Nanobody designs against an Acidobacteriota DUF4926 domain-containing protein

Target, possibly a single domain of the protein: MMNLQHVENLFRRFKGEEVTVKTISGGVYDGVVGEITNDYVSLAIKSDEGETDRVFILLHTIESVLPLEKV

Starting nanobody, numbered sequentially along the chain: QVQLAESGGGLVQAGGSLRLSCAASGRPFSTLAMGWFRQAPGKERDFVAGIYILSGSTYYADSVKGRFTITRDNYKNTLYLQMDSLKPEDTAVYYCKGLFRGDDGFERVNVWGQGTLVTVSS

The predicted pose of the binder on its target:
Amino acid sequence: MMNLQHVENLFRRFKGEEVTVKTISGGVYDGVVGEITNDYVSLAIKSDEGETDRVFILLHTIESVLPLEKV
Amino acid sequence: QVQLAESGGGLVQAGGSLRLSCAASGRPFSTLAMGWFRQAPGKERDFVAGIYILSGSTYYADSVKGRFTITRDNYKNTLYLQMDSLKPEDTAVYYCKGLFRGDDGFERVNVWGQGTLVTVSS
């Protein structure tokens, strides 16, 4: 049984922060952690025109998460 | 490969203002964070200001808070440092630093510029 509670809790620590998420399918997503549920996380990216784009990533598809550290 | 080029340094009187620029160029890449550092003669390179690119969150060394402002122009792919209320102790070579990720991987790389000299006279 997959324990998604720990993954959900991990993302709650990063709410509002930039992360890079890699999925088991090989996708790589850079974004700001937004909505977090027991099923998914959203990442927000600002467009060149200031509009918010979002990607919703199902928690069970996540291979790794790399939080952004200061320069 | 990403390259960074600083400009805008020069001689300025104490109390004056100066704006530094840092242009990024090279192969396609994702920009994750950028920042400014400075090195005074005989000193180590010290952090000045940084910005997370996607969120826009900024952070500063205590010595420059309220006087320096870091910004980025997404259209020109250029980082700026507005320096106001300059003091002689701000005299240093200022370096741009960027944190990038290649489109084909998870790996991150840090890149430094060559530096631009700022001299603040009393």

Every structure and every effect on binding here is computed, not measured.

The first design changes the binder with Y59->E and R108->K. In CDR2, Y59 rests on target K70 and hydrogen bonds to the V71 backbone. In CDR3, R108 hydrogen bonds to target T20 and the L66 and P67 backbone, and lies against L66 and L68. These changes would probably compromise binding. No reliable pose emerges. Lysine keeps the charge but may not reproduce arginine's spread of hydrogen bonds.

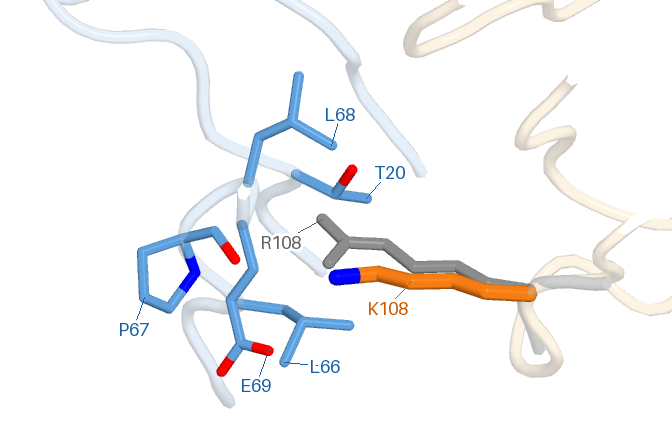
R108->K overlaid on the earlier pose near target T20 and L66 to E69, with the old side chain gray, the new one orange and the target blue. Only one of the repeated predictions is pictured each time, with dashes for its possible hydrogen bonds; the text follows the consensus of the predictions, so the two can differ.

Next, Y59->T replaces the ring on target K70, and L99->S replaces a CDR3 leucine that grazes target L68 and E69. Against the current lead, still the starting nanobody, the prediction is weaker. The binder's placement is uncertain. Both side chains shrink, perhaps leaving the target's tail less covered.

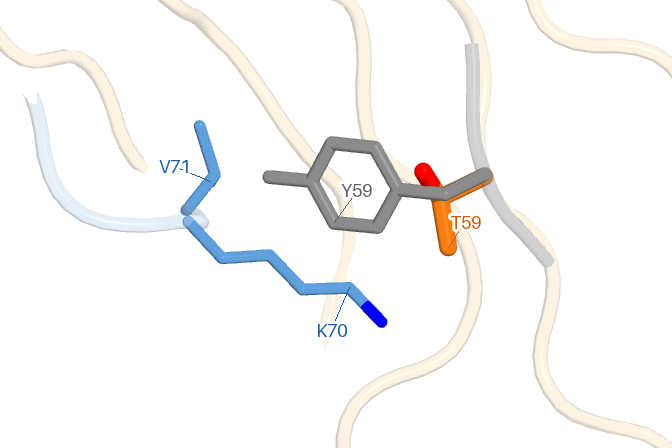
Y59->T beside target K70 and V71.

Y52->F and R101->Y follow. Y52 in CDR2 touches target E18 and L68 to K70, hydrogen bonding to the K70 backbone. R101 in CDR3 lies on target V28 and forms a salt bridge with D30. The computed takeaway is that binding deteriorates. The pose is unresolved, and losing either the hydroxyl or the charge could be responsible.

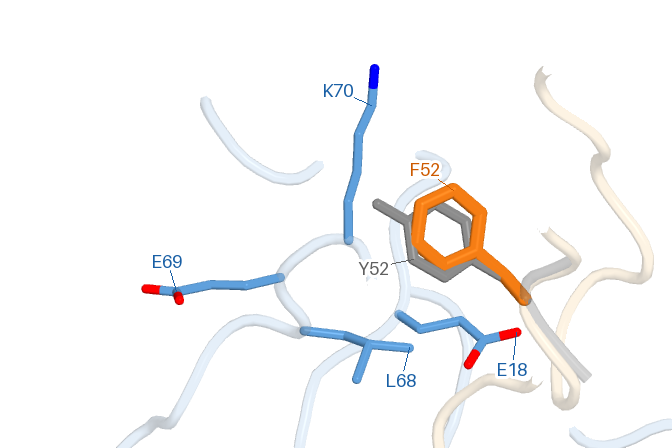
Y52->F overlaid on the earlier pose near target E18, L68, E69 and K70.

R108->Y alone replaces the arginine bonded to target T20, L66 and P67. This variant is modelled as a compromised binder, with no dependable pose. In this setting, a rigid ring apparently cannot stand in for the flexible arginine.

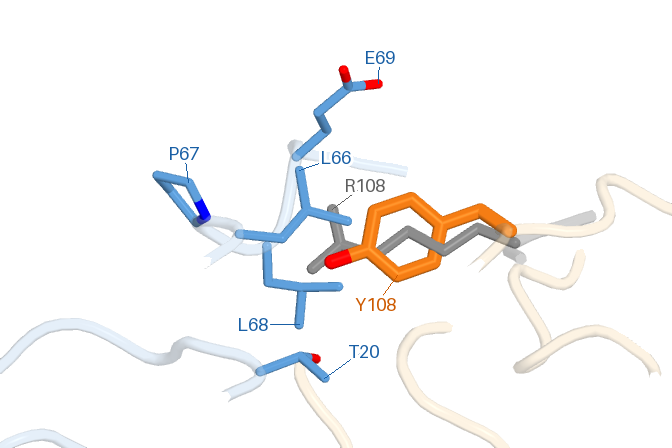
R108->Y beside target T20 and L66 to E69.

The next design pairs L32->E with S55->L. L32 in CDR1 sits against target D30 and L68, while S55 in CDR2 hydrogen bonds to target E18 through both backbone and side chain. Binding would probably suffer. No convincing complex forms. The glutamate may be repelled by target D30, and leucine has no hydroxyl to offer E18.

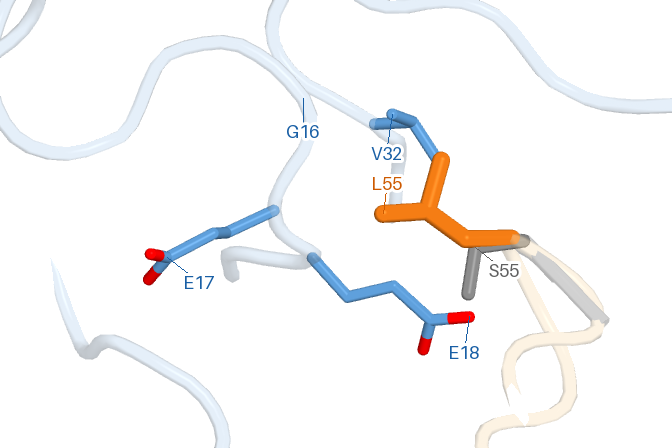
S55->L overlaid on the earlier pose near target G16, E17, E18 and V32.

S30->R changes a CDR1 serine that brushes target D30, and Y52->Q removes the ring against target E18 and L68 to K70. Compared with the current lead, predicted binding is stronger. Binder R30 only skims target D30 and K46, and Q52 rests on L68. These sparse contacts do not explain the gain, though added positive charge may suit the nearby acids. Both changes carry forward.

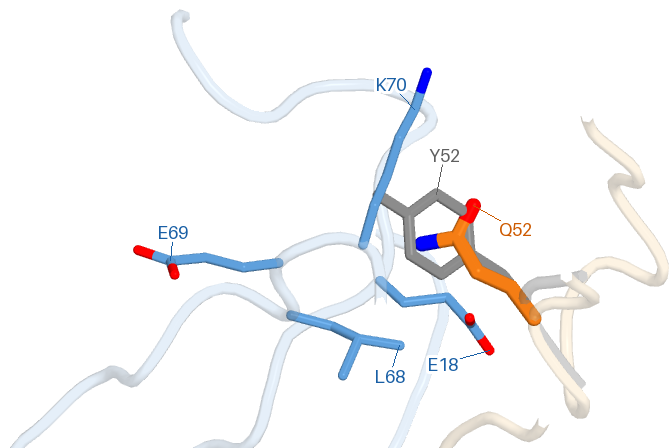
Y52->Q beside target E18, L68, E69 and K70.

Y59->R and R108->Y now replace the tyrosine on target K70 and V71 and the arginine bonded to target T20, L66 and P67. The takeaway is that predicted binding deteriorates sharply. With no trustworthy pose, the loss cannot be assigned to either site.

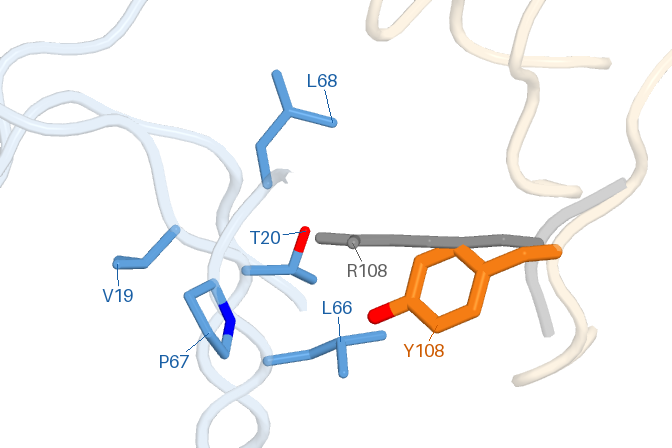
R108->Y overlaid on the earlier pose near target V19, T20 and L66 to L68.

Another design combines S55->A, at the serine touching target E18, with R108->Y, at the arginine beside target T20 and L66. It is modelled as a badly compromised binder and has no settled pose. Removing polar groups at two separate sites may be too costly.

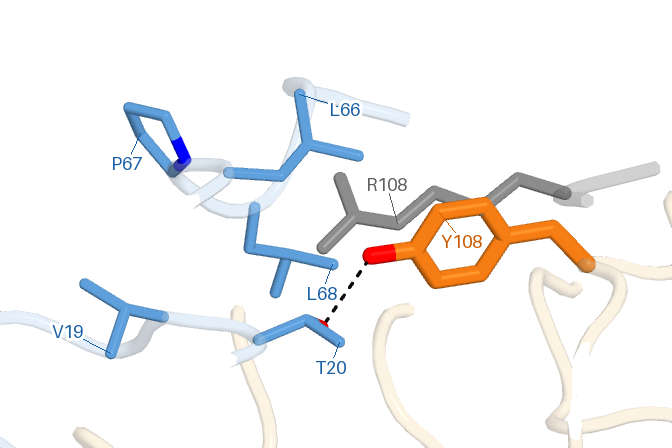
R108->Y beside target V19, T20 and L66 to L68.

R108->Y is then made alone on the current lead, where the arginine still bonds to target T20, L66 and P67. This would probably weaken binding. Y108 touches only target L68 and makes none of those hydrogen bonds, a likely reason for the loss. Elsewhere, binder Q52 moves from target L68 to E18, L54 leaves target G31 and K46, and binder N74 and L99 reach target D48 and E69, respectively.

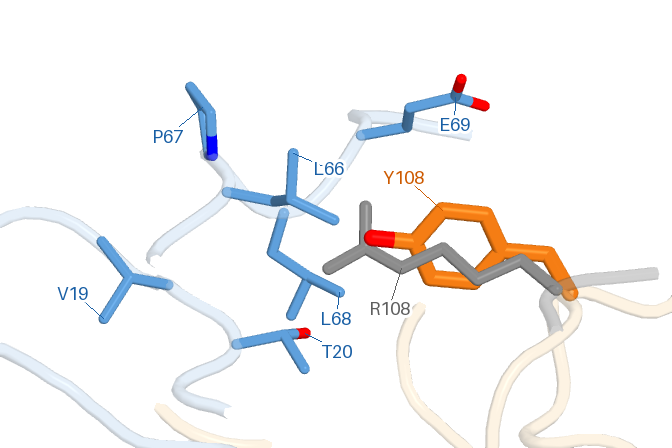
R108->Y among target V19, T20 and L66 to E69.

L99->I alters a leucine that makes only glancing contact with target L68. Relative to the current lead, the prediction is stronger. I99 packs against target L68 and V71, and binder S55 regains its side-chain hydrogen bond to target E18. Branching closer to the backbone seems to fit this hydrophobic patch better. The change is kept.

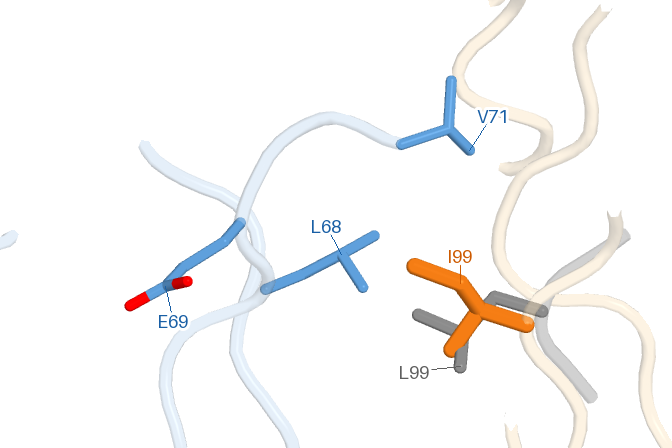
L99->I beside target L68, E69 and V71.

G56->E adds a side chain at a CDR2 position with no steady contact, while Y59->R replaces the ring on target K70 and V71. The computed takeaway is that binding improves. E56 forms a salt bridge with target K46, and R59 lies along K70. Binder A33 now meets target V71, and Q52 hydrogen bonds to target E18. The new charge pair is a plausible cause, though neither change is isolated. Both join the current lead.

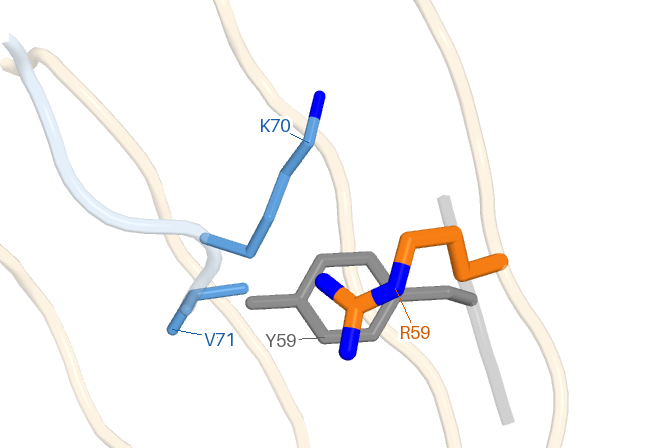
Y59->R beside target K70 and V71.

Q52->G and F106->L come next. Q52 hydrogen bonds to target E18 and the E69 and V71 backbone, and F106 in CDR3 covers target T20, K22 and S64 to L66. The variant is predicted to be a much poorer binder. G52 hardly reaches target E18, and L106 retains only K22. Binder A33 and R108 also lose their packing on target V71 and L68, respectively. The smaller residues probably leave both patches underfilled.

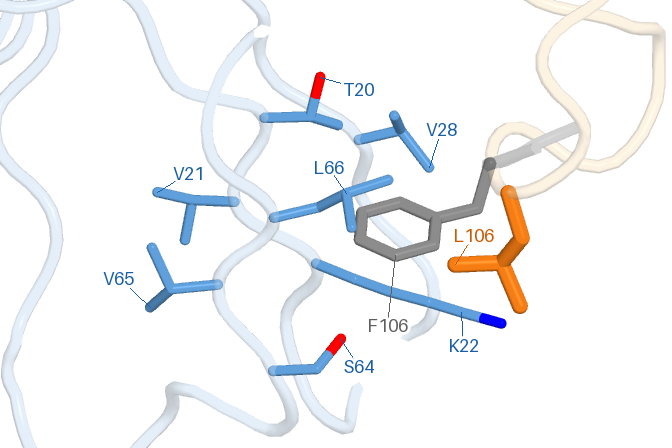
F106->L beside target T20 to K22, V28 and S64 to L66.

I99->V trims the side chain against target L68, E69 and V71, and R101->L replaces the salt-bridge partner of target D30. Binding would probably be severely compromised. No clear pose is found. Valine offers less hydrophobic surface, and leucine cannot pair with an acid.

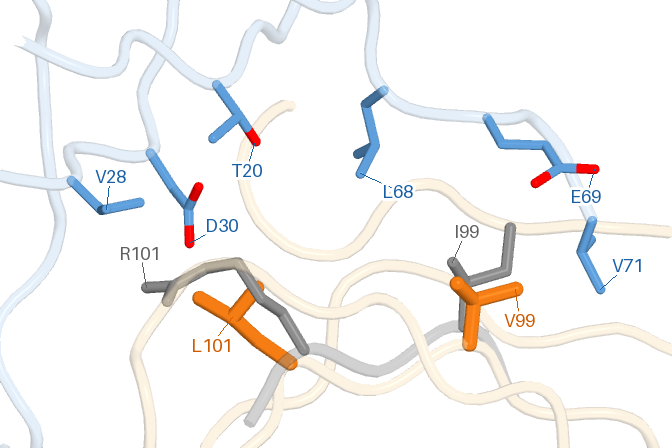
I99->V and R101->L near target T20, V28, D30, L68, E69 and V71.

G50->S enlarges a CDR2 residue just touching target V71, and F106->W enlarges the ring over target T20, K22 and S64 to L66. Against the current lead, modelled binding is weaker. S50 packs on target V71 and W106 adds V21, while binder L54 reaches target K46. However, binder Q52 shifts toward target L68 and loses its hydrogen bonds to E18 and E69. The extra bulk may displace those polar contacts.

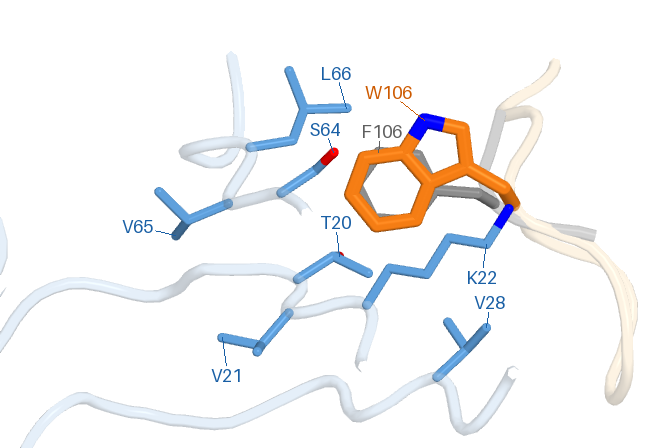
F106->W beside target T20 to K22, V28 and S64 to L66.

L32->I reshapes the leucine on target D30 and L68, and R101->K swaps the base paired with that same D30. The takeaway is a steep fall in predicted binding, with the pose left uncertain. Both changes preserve chemical class, which suggests that shape matters around this aspartate.

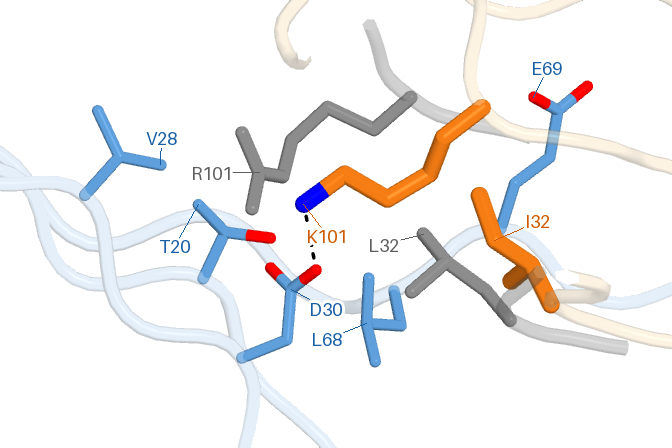
L32->I and R101->K near target T20, V28, D30, L68 and E69.

A33->R and G35->A enlarge CDR1 residues facing target V71, which A33 packs against and G35 only grazes. This variant is modelled as a greatly compromised binder. It has no credible pose, possibly because the space that receives the target's last residue becomes crowded.

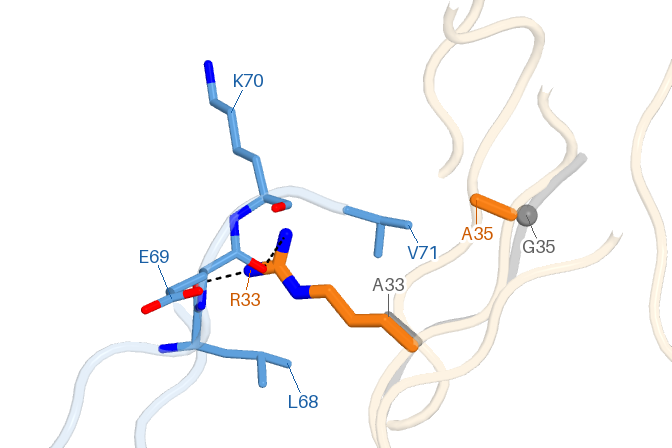
A33->R and G35->A near target L68 to V71.

G102->P changes a CDR3 glycine with no steady contact. It comes with R108->Y, at the arginine that bonds to target T20, L66 and P67 and now also pairs with E69. Together they would probably improve binding. P102 stays off the target, but Y108 hydrogen bonds to the T20 side chain and the T20 and L66 backbone, packing against T20 and L66 to L68. Tyrosine fared worse here before, so proline may stiffen the loop in a shape that seats the ring, or the changes adopted since may make room for it. Both carry forward.

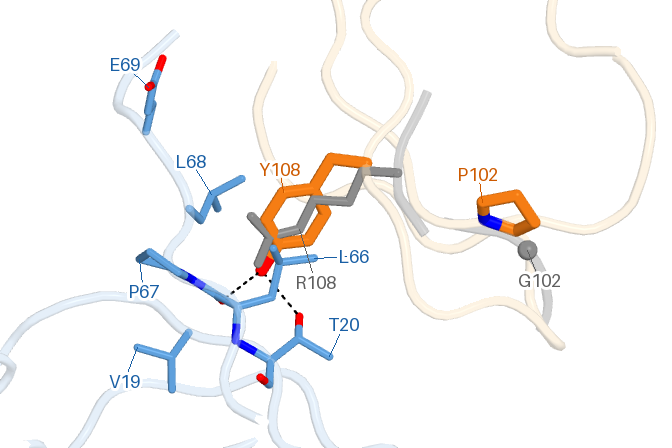
R108->Y and G102->P near target V19, T20 and L66 to E69.

R30->H replaces the binder arginine that hydrogen bonds to the target K46 backbone, and R101->I replaces the one on target V28 and D30. Compared with the current lead, the prediction is far weaker. The complex is poorly defined. Histidine may not reach the backbone, and isoleucine cannot form the salt bridge.

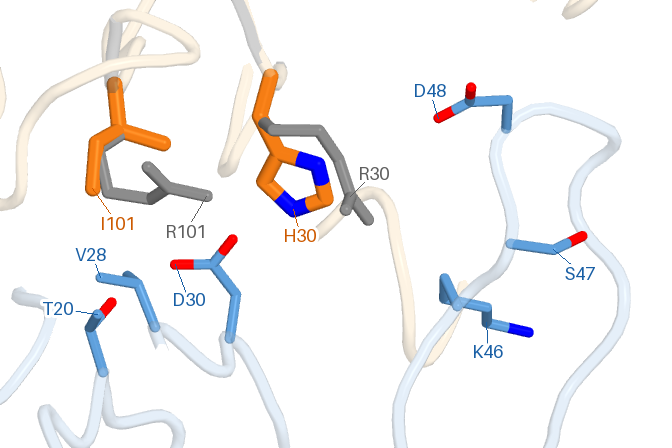
R101->I and R30->H overlaid on the earlier pose near target T20, V28, D30 and K46 to D48.

I51->N makes a CDR2 residue polar where it lightly touches target V71, and R101->K again alters the partner of target D30. The computed takeaway is that binding deteriorates greatly, and no firm pose results. Lysine may grip the aspartate less well, while asparagine could unsettle the nanobody's own packing.

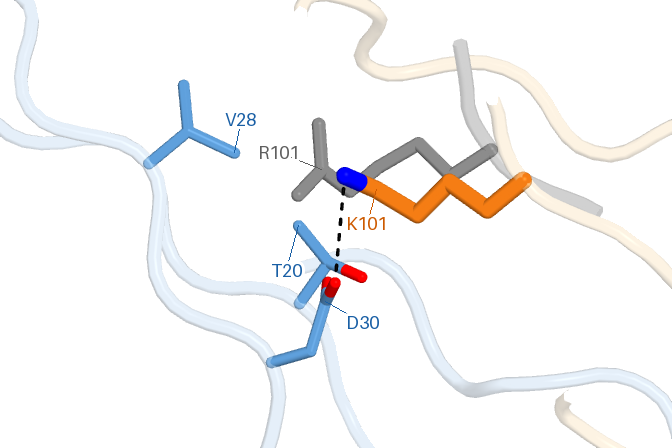
R101->K beside target T20, V28 and D30.

The best design overall carries S30->R, Y52->Q, G56->E, Y59->R, L99->I, G102->P and R108->Y. Its interface is confidently modelled, and its predicted binding is far better than at the start.

Final nanobody: QVQLAESGGGLVQAGGSLRLSCAASGRPFRTLAMGWFRQAPGKERDFVAGIQILSESTRYADSVKGRFTITRDNYKNTLYLQMDSLKPEDTAVYYCKGIFRPDDGFEYVNVWGQGTLVTVSS

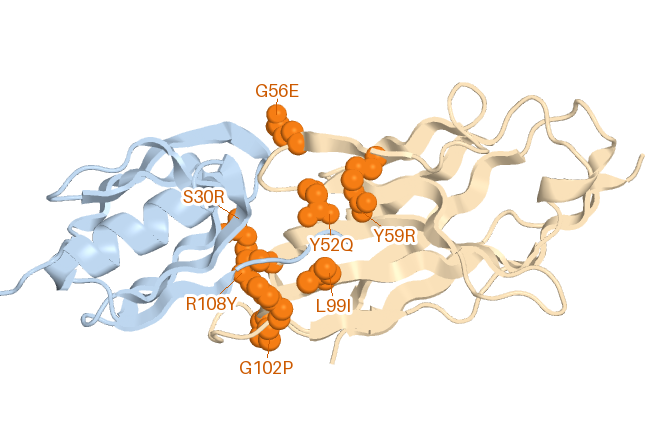
The final complex, with the target pale blue, the binder pale orange and the changed side chains as orange spheres.

For this target, the predictions favor hydrophobic cover on its strands and tail, flanked by well-placed polar groups. Binder F106 spreads its ring over target T20 to K22 and S64 to L66. Beside it, position 108 needs to combine packing with hydrogen bonds to target T20 and the L66 backbone. Arginine does this, and tyrosine is favored only in the late design containing P102. Binder L32 and I99 cover target L68, while I99, K97 and the small A33 surround target V71.

On the polar side, the predictions favor binder R101 paired with target D30, and hydrogen-bonding Q52 and S55 at target E18, with L54 packed alongside. Binder E56 pairs with target K46, whose backbone bonds to binder R30, and the long R59 lies along target K70 and bonds to the V71 backbone.

The predictions argue against replacing R101, even with lysine, and against resizing F106, substituting L32 or S55, shrinking residue 99, or adding bulk at binder positions 33, 35 and 50. These warnings all come from paired changes, so the cost of each alone remains uncertain.